# A nanobody against a VapC family toxin

The starting design is a 118-residue nanobody (VHH), modelled with all three CDR loops against a type II toxin-antitoxin system VapC family toxin from the Terrabacteria group. Every complex described here is a computed model, and every outcome is a prediction rather than a measurement.

Target sequence: MRACVAGSGFAELADELVAPPLMWSESRSTLHRLAVARKLSHALALAAHERLLSAPVAARSPRRLGTEAWQIADECGWGRTYDAEYLALARLLGCRLVTVDGRLRRGADRLGLVVTPAEL

Starting binder sequence: QVQLQESGGGLVQAGGSLRLSCAASGTEPGIFLMGWYRQAPGKERELVAGIIGFFVTVYADSVKSRFTISRDNAKNTVYLQMNSLKPEDTAVYYCAAFLLRPVDLEYWGQGTQVTVSS

Backbone model:
Amino acid sequence: MRACVAGSGFAELADELVAPPLMWSESRSTLHRLAVARKLSHALALAAHERLLSAPVAARSPRRLGTEAWQIADECGWGRTYDAEYLALARLLGCRLVTVDGRLRRGADRLGLVVTPAEL
Amino acid sequence: QVQLQESGGGLVQAGGSLRLSCAASGTEPGIFLMGWYRQAPGKERELVAGIIGFFVTVYADSVKSRFTISRDNAKNTVYLQMNSLKPEDTAVYYCAAFLLRPVDLEYWGQGTQVTVSS
Repeated sequence: MRACVAGSGFAELADELVAPPLMWSESRSTLHRLAVARKLSHALALAAHERLLSAPVAARSPRRLGTEAWQIADECGWGRTYDAEYLALARLLGCRLVTVDGRLRRGADRLGLVVTPAEL
Repeated sequence: QVQLQESGGGLVQAGGSLRLSCAASGTEPGIFLMGWYRQAPGKERELVAGIIGFFVTVYADSVKSRFTISRDNAKNTVYLQMNSLKPEDTAVYYCAAFLLRPVDLEYWGQGTQVTVSS
């Protein structure tokens, strides 16, 4: 069984977890911003980044990811494609979406995609 | 717009335990980090514990091994279990939420007082 990971977090599942490359970029940028704003110490932000890099999640970027994300953003009426890339990966790979992000969950519901609780 | 409501603070003797709860309500705009900060009199507000995504946790060194952060996935609620409390843990404890893609985007609770007596 294969599962997709979306949003800023990870889940432990019995099978492979995957996410679009965007997940790492967004999480890294947010961690760095929180450190600069002193909401995390620099040391804690670095440690969280190391855990992100070592997480058991594989990056996947199928050739149609961008095209599918564009279509999903249109279907959802969204002005940006960021959330759509997570939904696009789940739809293209036939994975269940795993997220704690309510915005992604609502998008998945609109599209009829299967959503698994953030932790099993 | 997210509203955060803390509960569970109070007065406890050193060596005792408390459990704080933070319930999130309102429109949820993609929370990246949710966790607990504290502020003692005359000190800056500091991170105590946080959850990033579904399972990355961070702890201040001063509370490591004594405090445990957890999340109830069904209820948008984050907990802080505080064991082996010390007088130095006396502070106002705030729940906070920080967004993945911020425009101006942190949310704070009202704070709950924790007082640890000798």

Numbering runs sequentially along each chain, without an antibody scheme. In CDR1, binder Phe32 lies against target Ser27, Thr30, Leu31 and Leu34. In CDR2, binder Phe54 occupies a largely nonpolar patch around target Phe10 and Val100. CDR3 sets Phe98 against target Leu34 and Lys39 and forms salt bridges, from Arg101 to target Glu26 and Asp83 and from Glu106 to target Lys39.

Each variant is made from, and compared with, the best design so far, called the incumbent.

## 1. F54L + F98S

This variant ranks worse than the starting design, which stays. Binder Leu54 meets target Val5 and Gly7 instead of the broad patch that phenylalanine covers. Binder Ser98 loses target Lys39 and only grazes Leu34. Removing either ring could explain the decline.

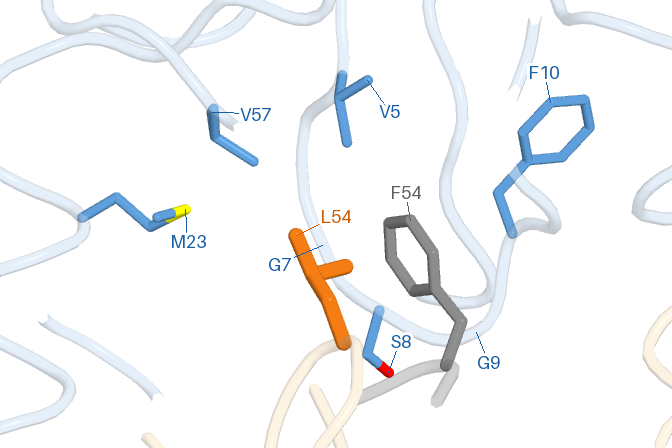
F54L, with the old side chain in gray, the new one in orange, and target residues including Val5, Gly7 and Phe10 in blue. Here and below, any dashes link polar atoms that lie close in one sampled model; some don't hold up in repeat predictions, and the text doesn't count them.

## 2. T27S + Y59F

The pair ranks about the same and is not kept. Binder position 27 gives up a faint contact with target Arg106, while position 59 still just brushes target Leu44. The backbone hydrogen bond from binder Leu99 to target Arg33 disappears, as in variant 1, and seems dispensable.

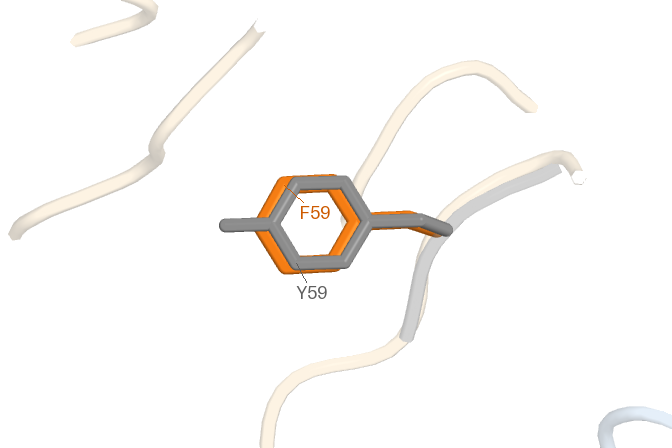
Y59F, with no target residue near enough to draw.

## 3. G53L + V58I

The modelled interface improves, and this variant becomes the incumbent. Binder Leu53 reaches target Met1, and binder Ile58 rests on target Leu44 and Ala48, which valine only skims. Binder Leu47 also engages target Leu40 and Leu44, although binder Leu33 loosens its hold. Added nonpolar contact plausibly helps, but neither substitution is isolated.

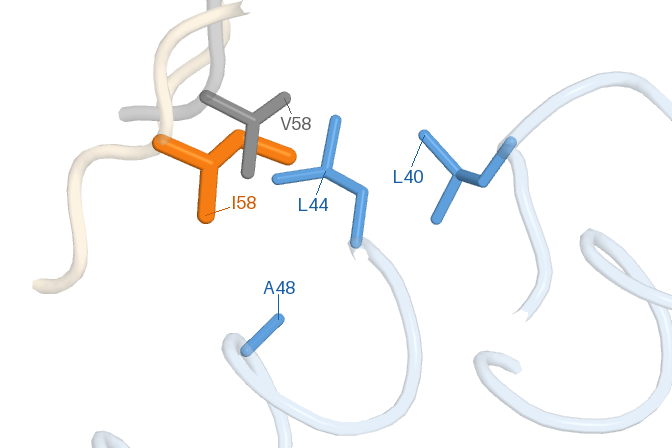
V58I beside target Leu40, Leu44 and Ala48.

## 4. P29D + F54G

This pair outperforms the incumbent in silico and is carried forward. Where proline makes little contact, binder Asp29 forms a salt bridge with target Arg106 and lies against Arg103, hydrogen bonding to its backbone. These gains appear to outweigh the like charge of nearby target Asp101. By this stage binder Phe54 leans only on target Met1, so glycine may sacrifice little.

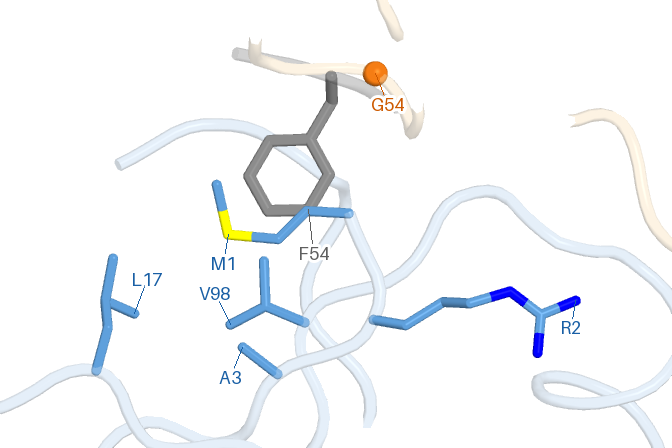
F54G near target Met1, Arg2 and Ala3.

## 5. G30R + F98M

The variant ranks far worse and is discarded. Binder Arg30 replaces glycine's backbone hydrogen bond to target Asp101 with salt bridges to Asp83 and Asp101, but neighbouring binder Asp29 loses its grip on target Arg103. Binder Met98 keeps the partners of phenylalanine. The new ion pairs may come at the price of a disturbed CDR1, though losing the ring could also matter.

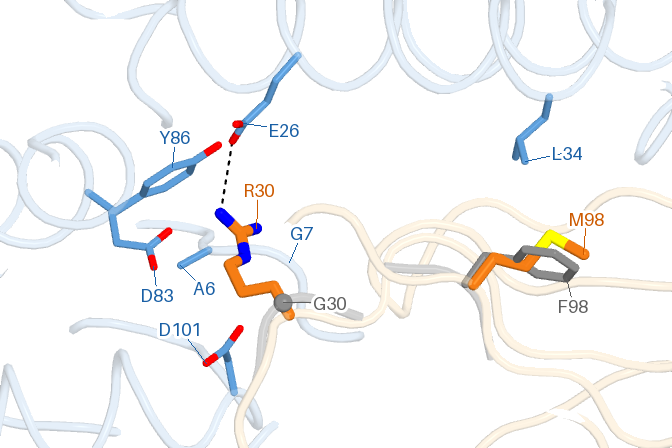
G30R + F98M, with target residues including Leu34, Asp83 and Asp101.

## 6. D29L + I58V

These substitutions are expected to reduce affinity, so the incumbent stands. Binder Leu29 cannot reproduce aspartate's polar bonds to target Arg103 and Arg106. Binder Val58, one carbon smaller than isoleucine, retains target Ala48 but loses Leu44. Both changes undo contacts gained in earlier improvements.

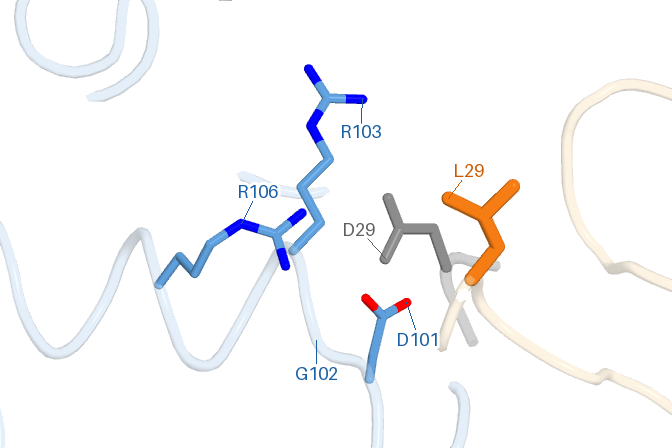
D29L facing target Asp101, Gly102, Arg103 and Arg106.

## 7. D29N + R101V

The modelled interface deteriorates, and neither change is kept. Binder Asn29 touches target Asp101 but lacks the bonds to Arg103 and Arg106. Binder Val101 stays against target Glu26 and gains a backbone hydrogen bond to Thr30, while forfeiting the salt bridges to Glu26 and Asp83. Lost charge pairing at either site is a likely cause.

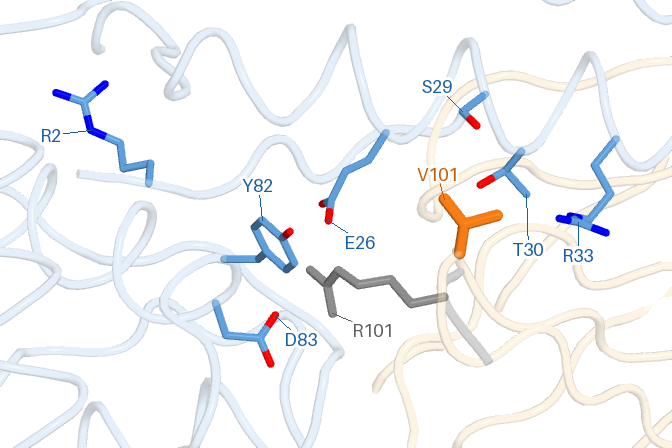
R101V among target Glu26, Thr30, Tyr82 and Asp83.

## 8. L53N + L100I

This variant underperforms in silico and is set aside. Binder Asn53 preserves the backbone pairing with target Met1 but trades nonpolar contact with Met23 for a hydrogen bond to Ser27. Binder Ile100 still meets target Glu26, without leucine's backbone hydrogen bonds to Thr30 and Arg33. The new polar bond apparently does not repay these losses.

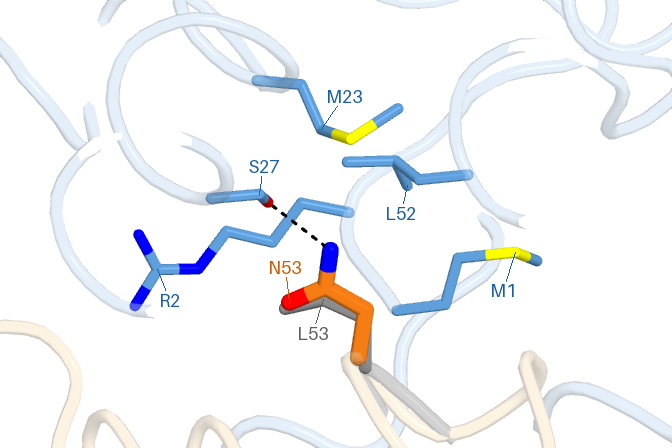
L53N near target Met1, Met23 and Ser27.

## 9. E28L + P102D

The pair is expected to enhance affinity and joins the incumbent. Binder Leu28 makes a backbone-to-backbone hydrogen bond with target Gly102, which glutamate only brushes. Binder Asp102 has no lasting partner, but binder Leu100 and Val103 now meet target Arg2 and Arg33, respectively. The benefit may come from better loop placement or from removing a negative charge near target Asp101.

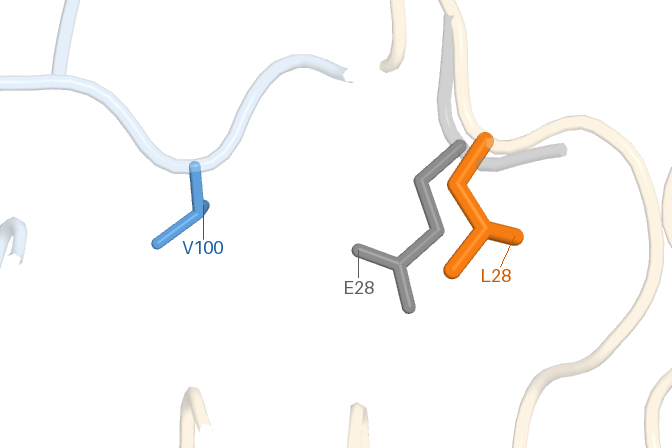
E28L beside target Val100.

## 10. G30F + L53I

The modelled interface deteriorates sharply, leaving the incumbent in place. Binder Phe30 keeps the backbone bond to target Asp101 and adds contact with Arg103. Binder Ile53 retains target Met23 but loses the backbone pairing with Met1, which also slips away from binder Phe55. Bulk at position 30 or branching next to the backbone at position 53 may displace the loops.

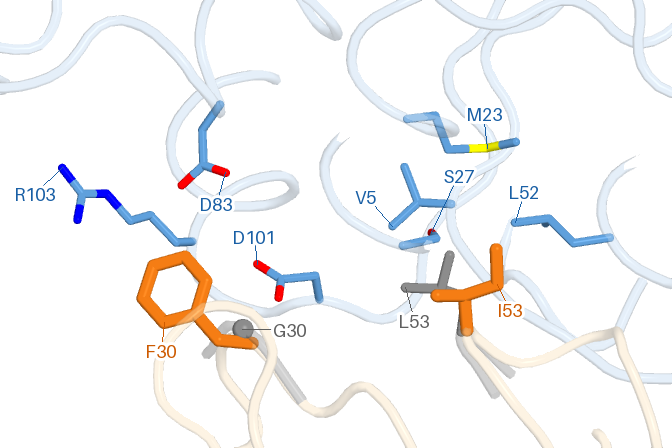
G30F + L53I, with target residues including Met23, Asp101 and Arg103.

## 11. D29H + F32H

This variant ranks far worse and is dropped. Binder His29 stays near target Asp101 and Gly102 but loses the bonds to Arg103 and Arg106. Binder His32 touches only target Thr30, whereas phenylalanine also covers Ser27, Leu31 and Leu34. A smaller, more polar ring probably suits these helical leucines poorly.

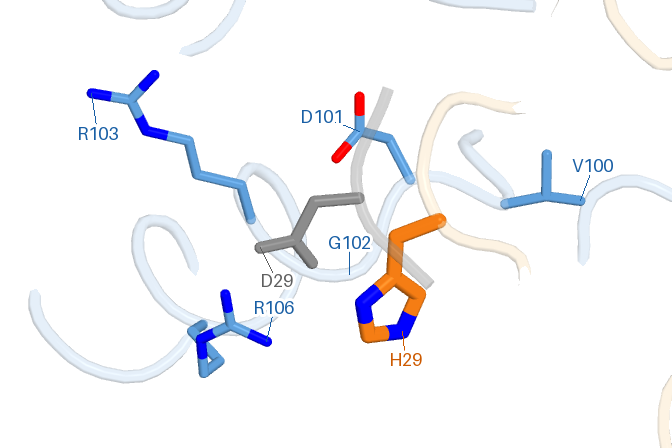
D29H near target Asp101, Gly102, Arg103 and Arg106.

## 12. Y59T + L99F

The pair underperforms in silico and is not adopted. Both binder positions remain marginal, 59 beside target Leu44 and 99 beside target Thr30, so their own contacts do not explain the result. The effect may be indirect, since binder Leu28 loses its bond to target Gly102 and binder Phe55 leaves target Ala55.

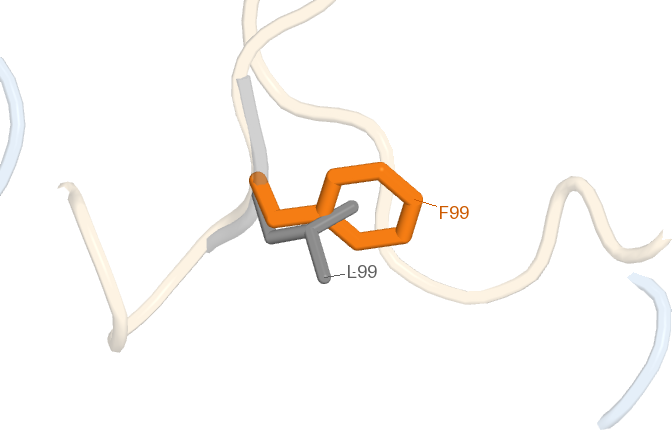
L99F, with no target residue within drawing range.

## 13. L53D + V56I

Reduced affinity is expected, and the incumbent remains. Binder Asp53 keeps the backbone pairing with target Met1 and gains a salt bridge to Arg2, but gives up Met23. Binder Ile56 makes firmer contact than valine, against target Arg51 and Leu52, while binder Leu47 and Ile58 both lose target Leu44. The local gains seem to cost more valuable nonpolar contacts.

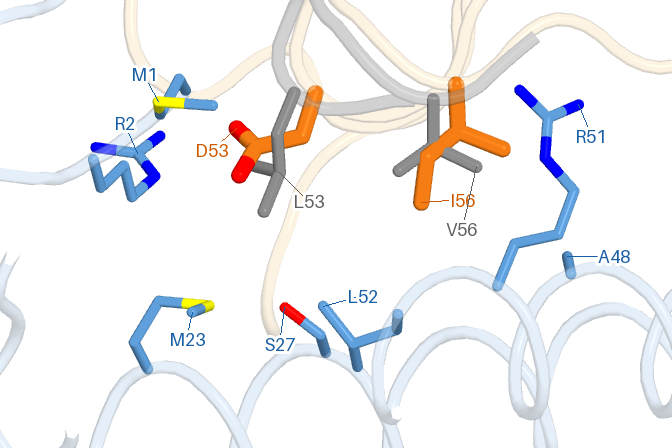
L53D + V56I, with target residues including Arg2, Met23, Arg51 and Leu52.

## 14. L33Q + F98I

The variant underperforms by a wide margin in silico and is rejected. Binder Gln33, like leucine, hardly engages the target. Binder Ile98 holds target Leu34 but loses Lys39, and binder Leu47 parts from target Leu44. A ring may fit along the lysine better, although these changes do not clearly account for so large a decline.

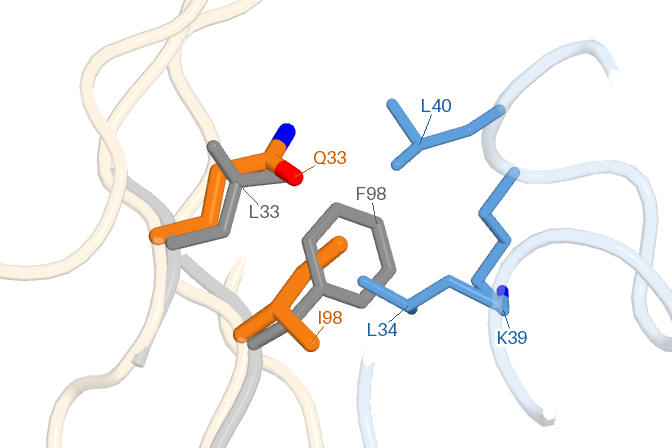
L33Q + F98I beside target Leu34, Lys39 and Leu40.

## 15. Y59K + R101H

The ranking is essentially unchanged, and so the incumbent is retained. Binder Lys59 remains peripheral. Binder His101 touches and hydrogen bonds to target Glu26, giving up arginine's salt bridges and its contact with target Tyr82. A polar partner for Glu26 may therefore suffice.

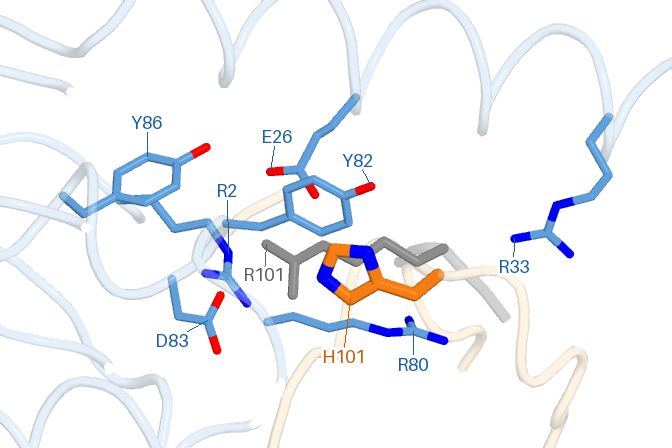
R101H among target Glu26, Tyr82 and Asp83.

## 16. G30K + L100V

This pair ranks worse and goes no further. Binder Lys30 keeps glycine's backbone bond to target Asp101 and adds no contact. Binder Val100 retains target Glu26 but loses Arg2. Every replacement of binder Gly30 so far accompanies a decline, suggesting that the loop favors glycine, though each comes with a second substitution.

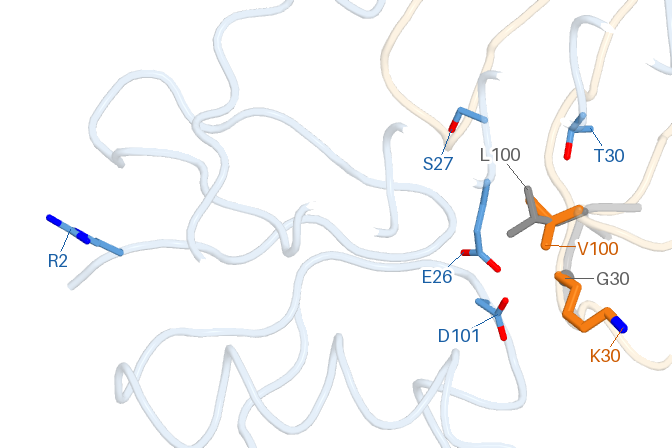
G30K + L100V, with target residues including Arg2, Glu26 and Asp101.

## 17. G54Y + F98D

The modelled interface deteriorates, and the incumbent holds. Binder Tyr54 reaches target Val100, where glycine offers almost no contact. Binder Asp98 still touches target Leu34 and forms a salt bridge with Lys39, but neither it nor binder Tyr37 now lies snugly against that lysine. Aromatic cover may be worth more here than an ion pair, or tyrosine may strain CDR2.

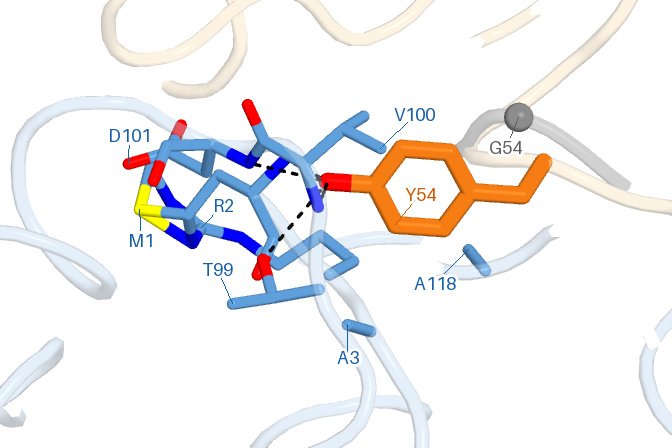
G54Y near target Met1, Val100 and Ala118.

## 18. D29S + L99K

The substitutions are expected to reduce affinity and are not retained. Binder Ser29 still touches target Arg103 but loses the hydrogen bond to its backbone and the salt bridge to Arg106. Binder Leu28 also loses its bond to target Gly102. Because binder Lys99 remains at the margin, the missing aspartate is the likelier cause.

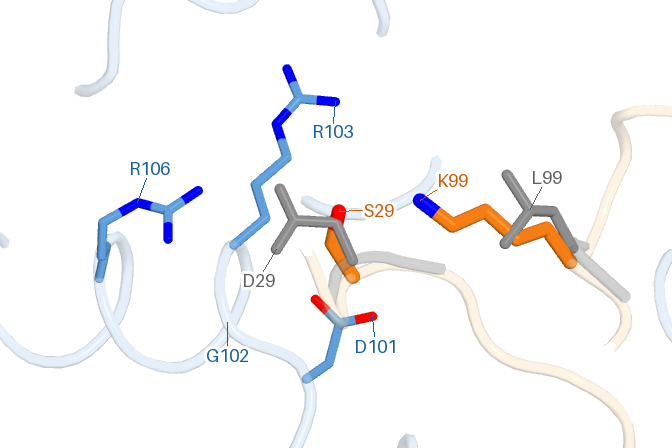
D29S + L99K, with target Asp101, Gly102, Arg103 and Arg106.

## 19. L100I + E106S

This variant performs about equally in silico and does not replace the incumbent. Binder Ile100 keeps target Glu26 but loses Arg2, and binder Ser106 gives up the salt bridge to target Lys39. Neither contact appears essential. Tolerance of isoleucine here points toward L53N as the liability in variant 8, although the backgrounds differ.

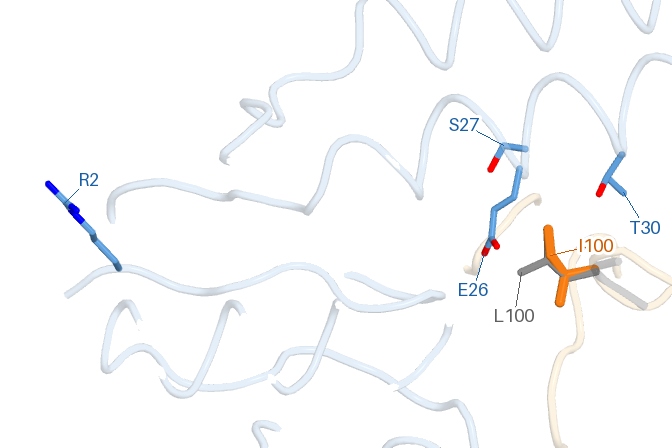
L100I beside target Arg2, Glu26, Ser27 and Thr30.

## The final design and what the target favors

The best design is variant 9, which carries E28L + P29D + G53L + F54G + V58I + P102D. It ranks far better than the start, and its interface is predicted with confidence.

Final binder sequence: QVQLQESGGGLVQAGGSLRLSCAASGTLDGIFLMGWYRQAPGKERELVAGIILGFVTIYADSVKSRFTISRDNAKNTVYLQMNSLKPEDTAVYYCAAFLLRDVDLEYWGQGTQVTVSS

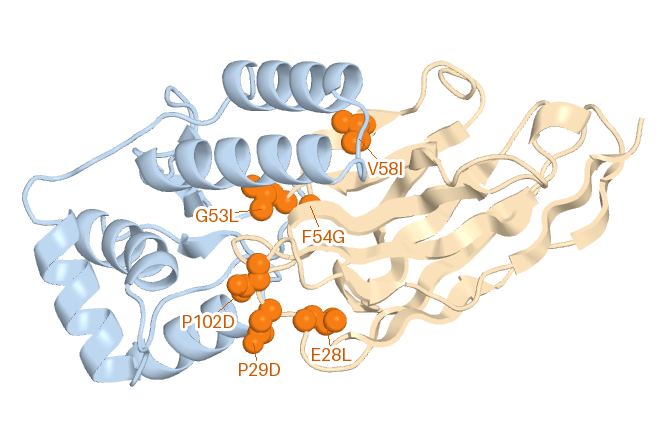
The whole final complex, with the target in pale blue, the binder in pale orange and the side chains that differ from the start as orange spheres.

Because substitutions come in pairs, preferences at single positions are inferences. In CDR1, the predictions favor binder Asp29 facing target Arg106 and the backbone of Arg103, flanked by backbone hydrogen bonds from binder Leu28 and Gly30. Variants with leucine, asparagine, histidine or serine at position 29 all rank worse, as do those with a large side chain at 30.

Elsewhere the predictions mainly favor nonpolar cover. Binder Phe32 and Phe98 supply aromatic rings around target Leu34, with binder Phe98 and Tyr37 both lying against target Lys39. Binder Leu47 and Ile58 supply aliphatic bulk around target Leu44, and binder Leu53 meets target Met23 while its backbone pairs with Met1. Binder position 101 seems to suit a polar partner for target Glu26, either arginine or histidine, and the salt bridge from binder Glu106 appears optional.

The models argue against removing the charge at binder position 29, enlarging Gly30, replacing Leu53, or giving up the phenylalanines at 32 and 98. They also caution against adding salt bridges at the expense of existing contacts: new ion pairs at binder positions 30, 53 and 98 all occur in variants that rank worse.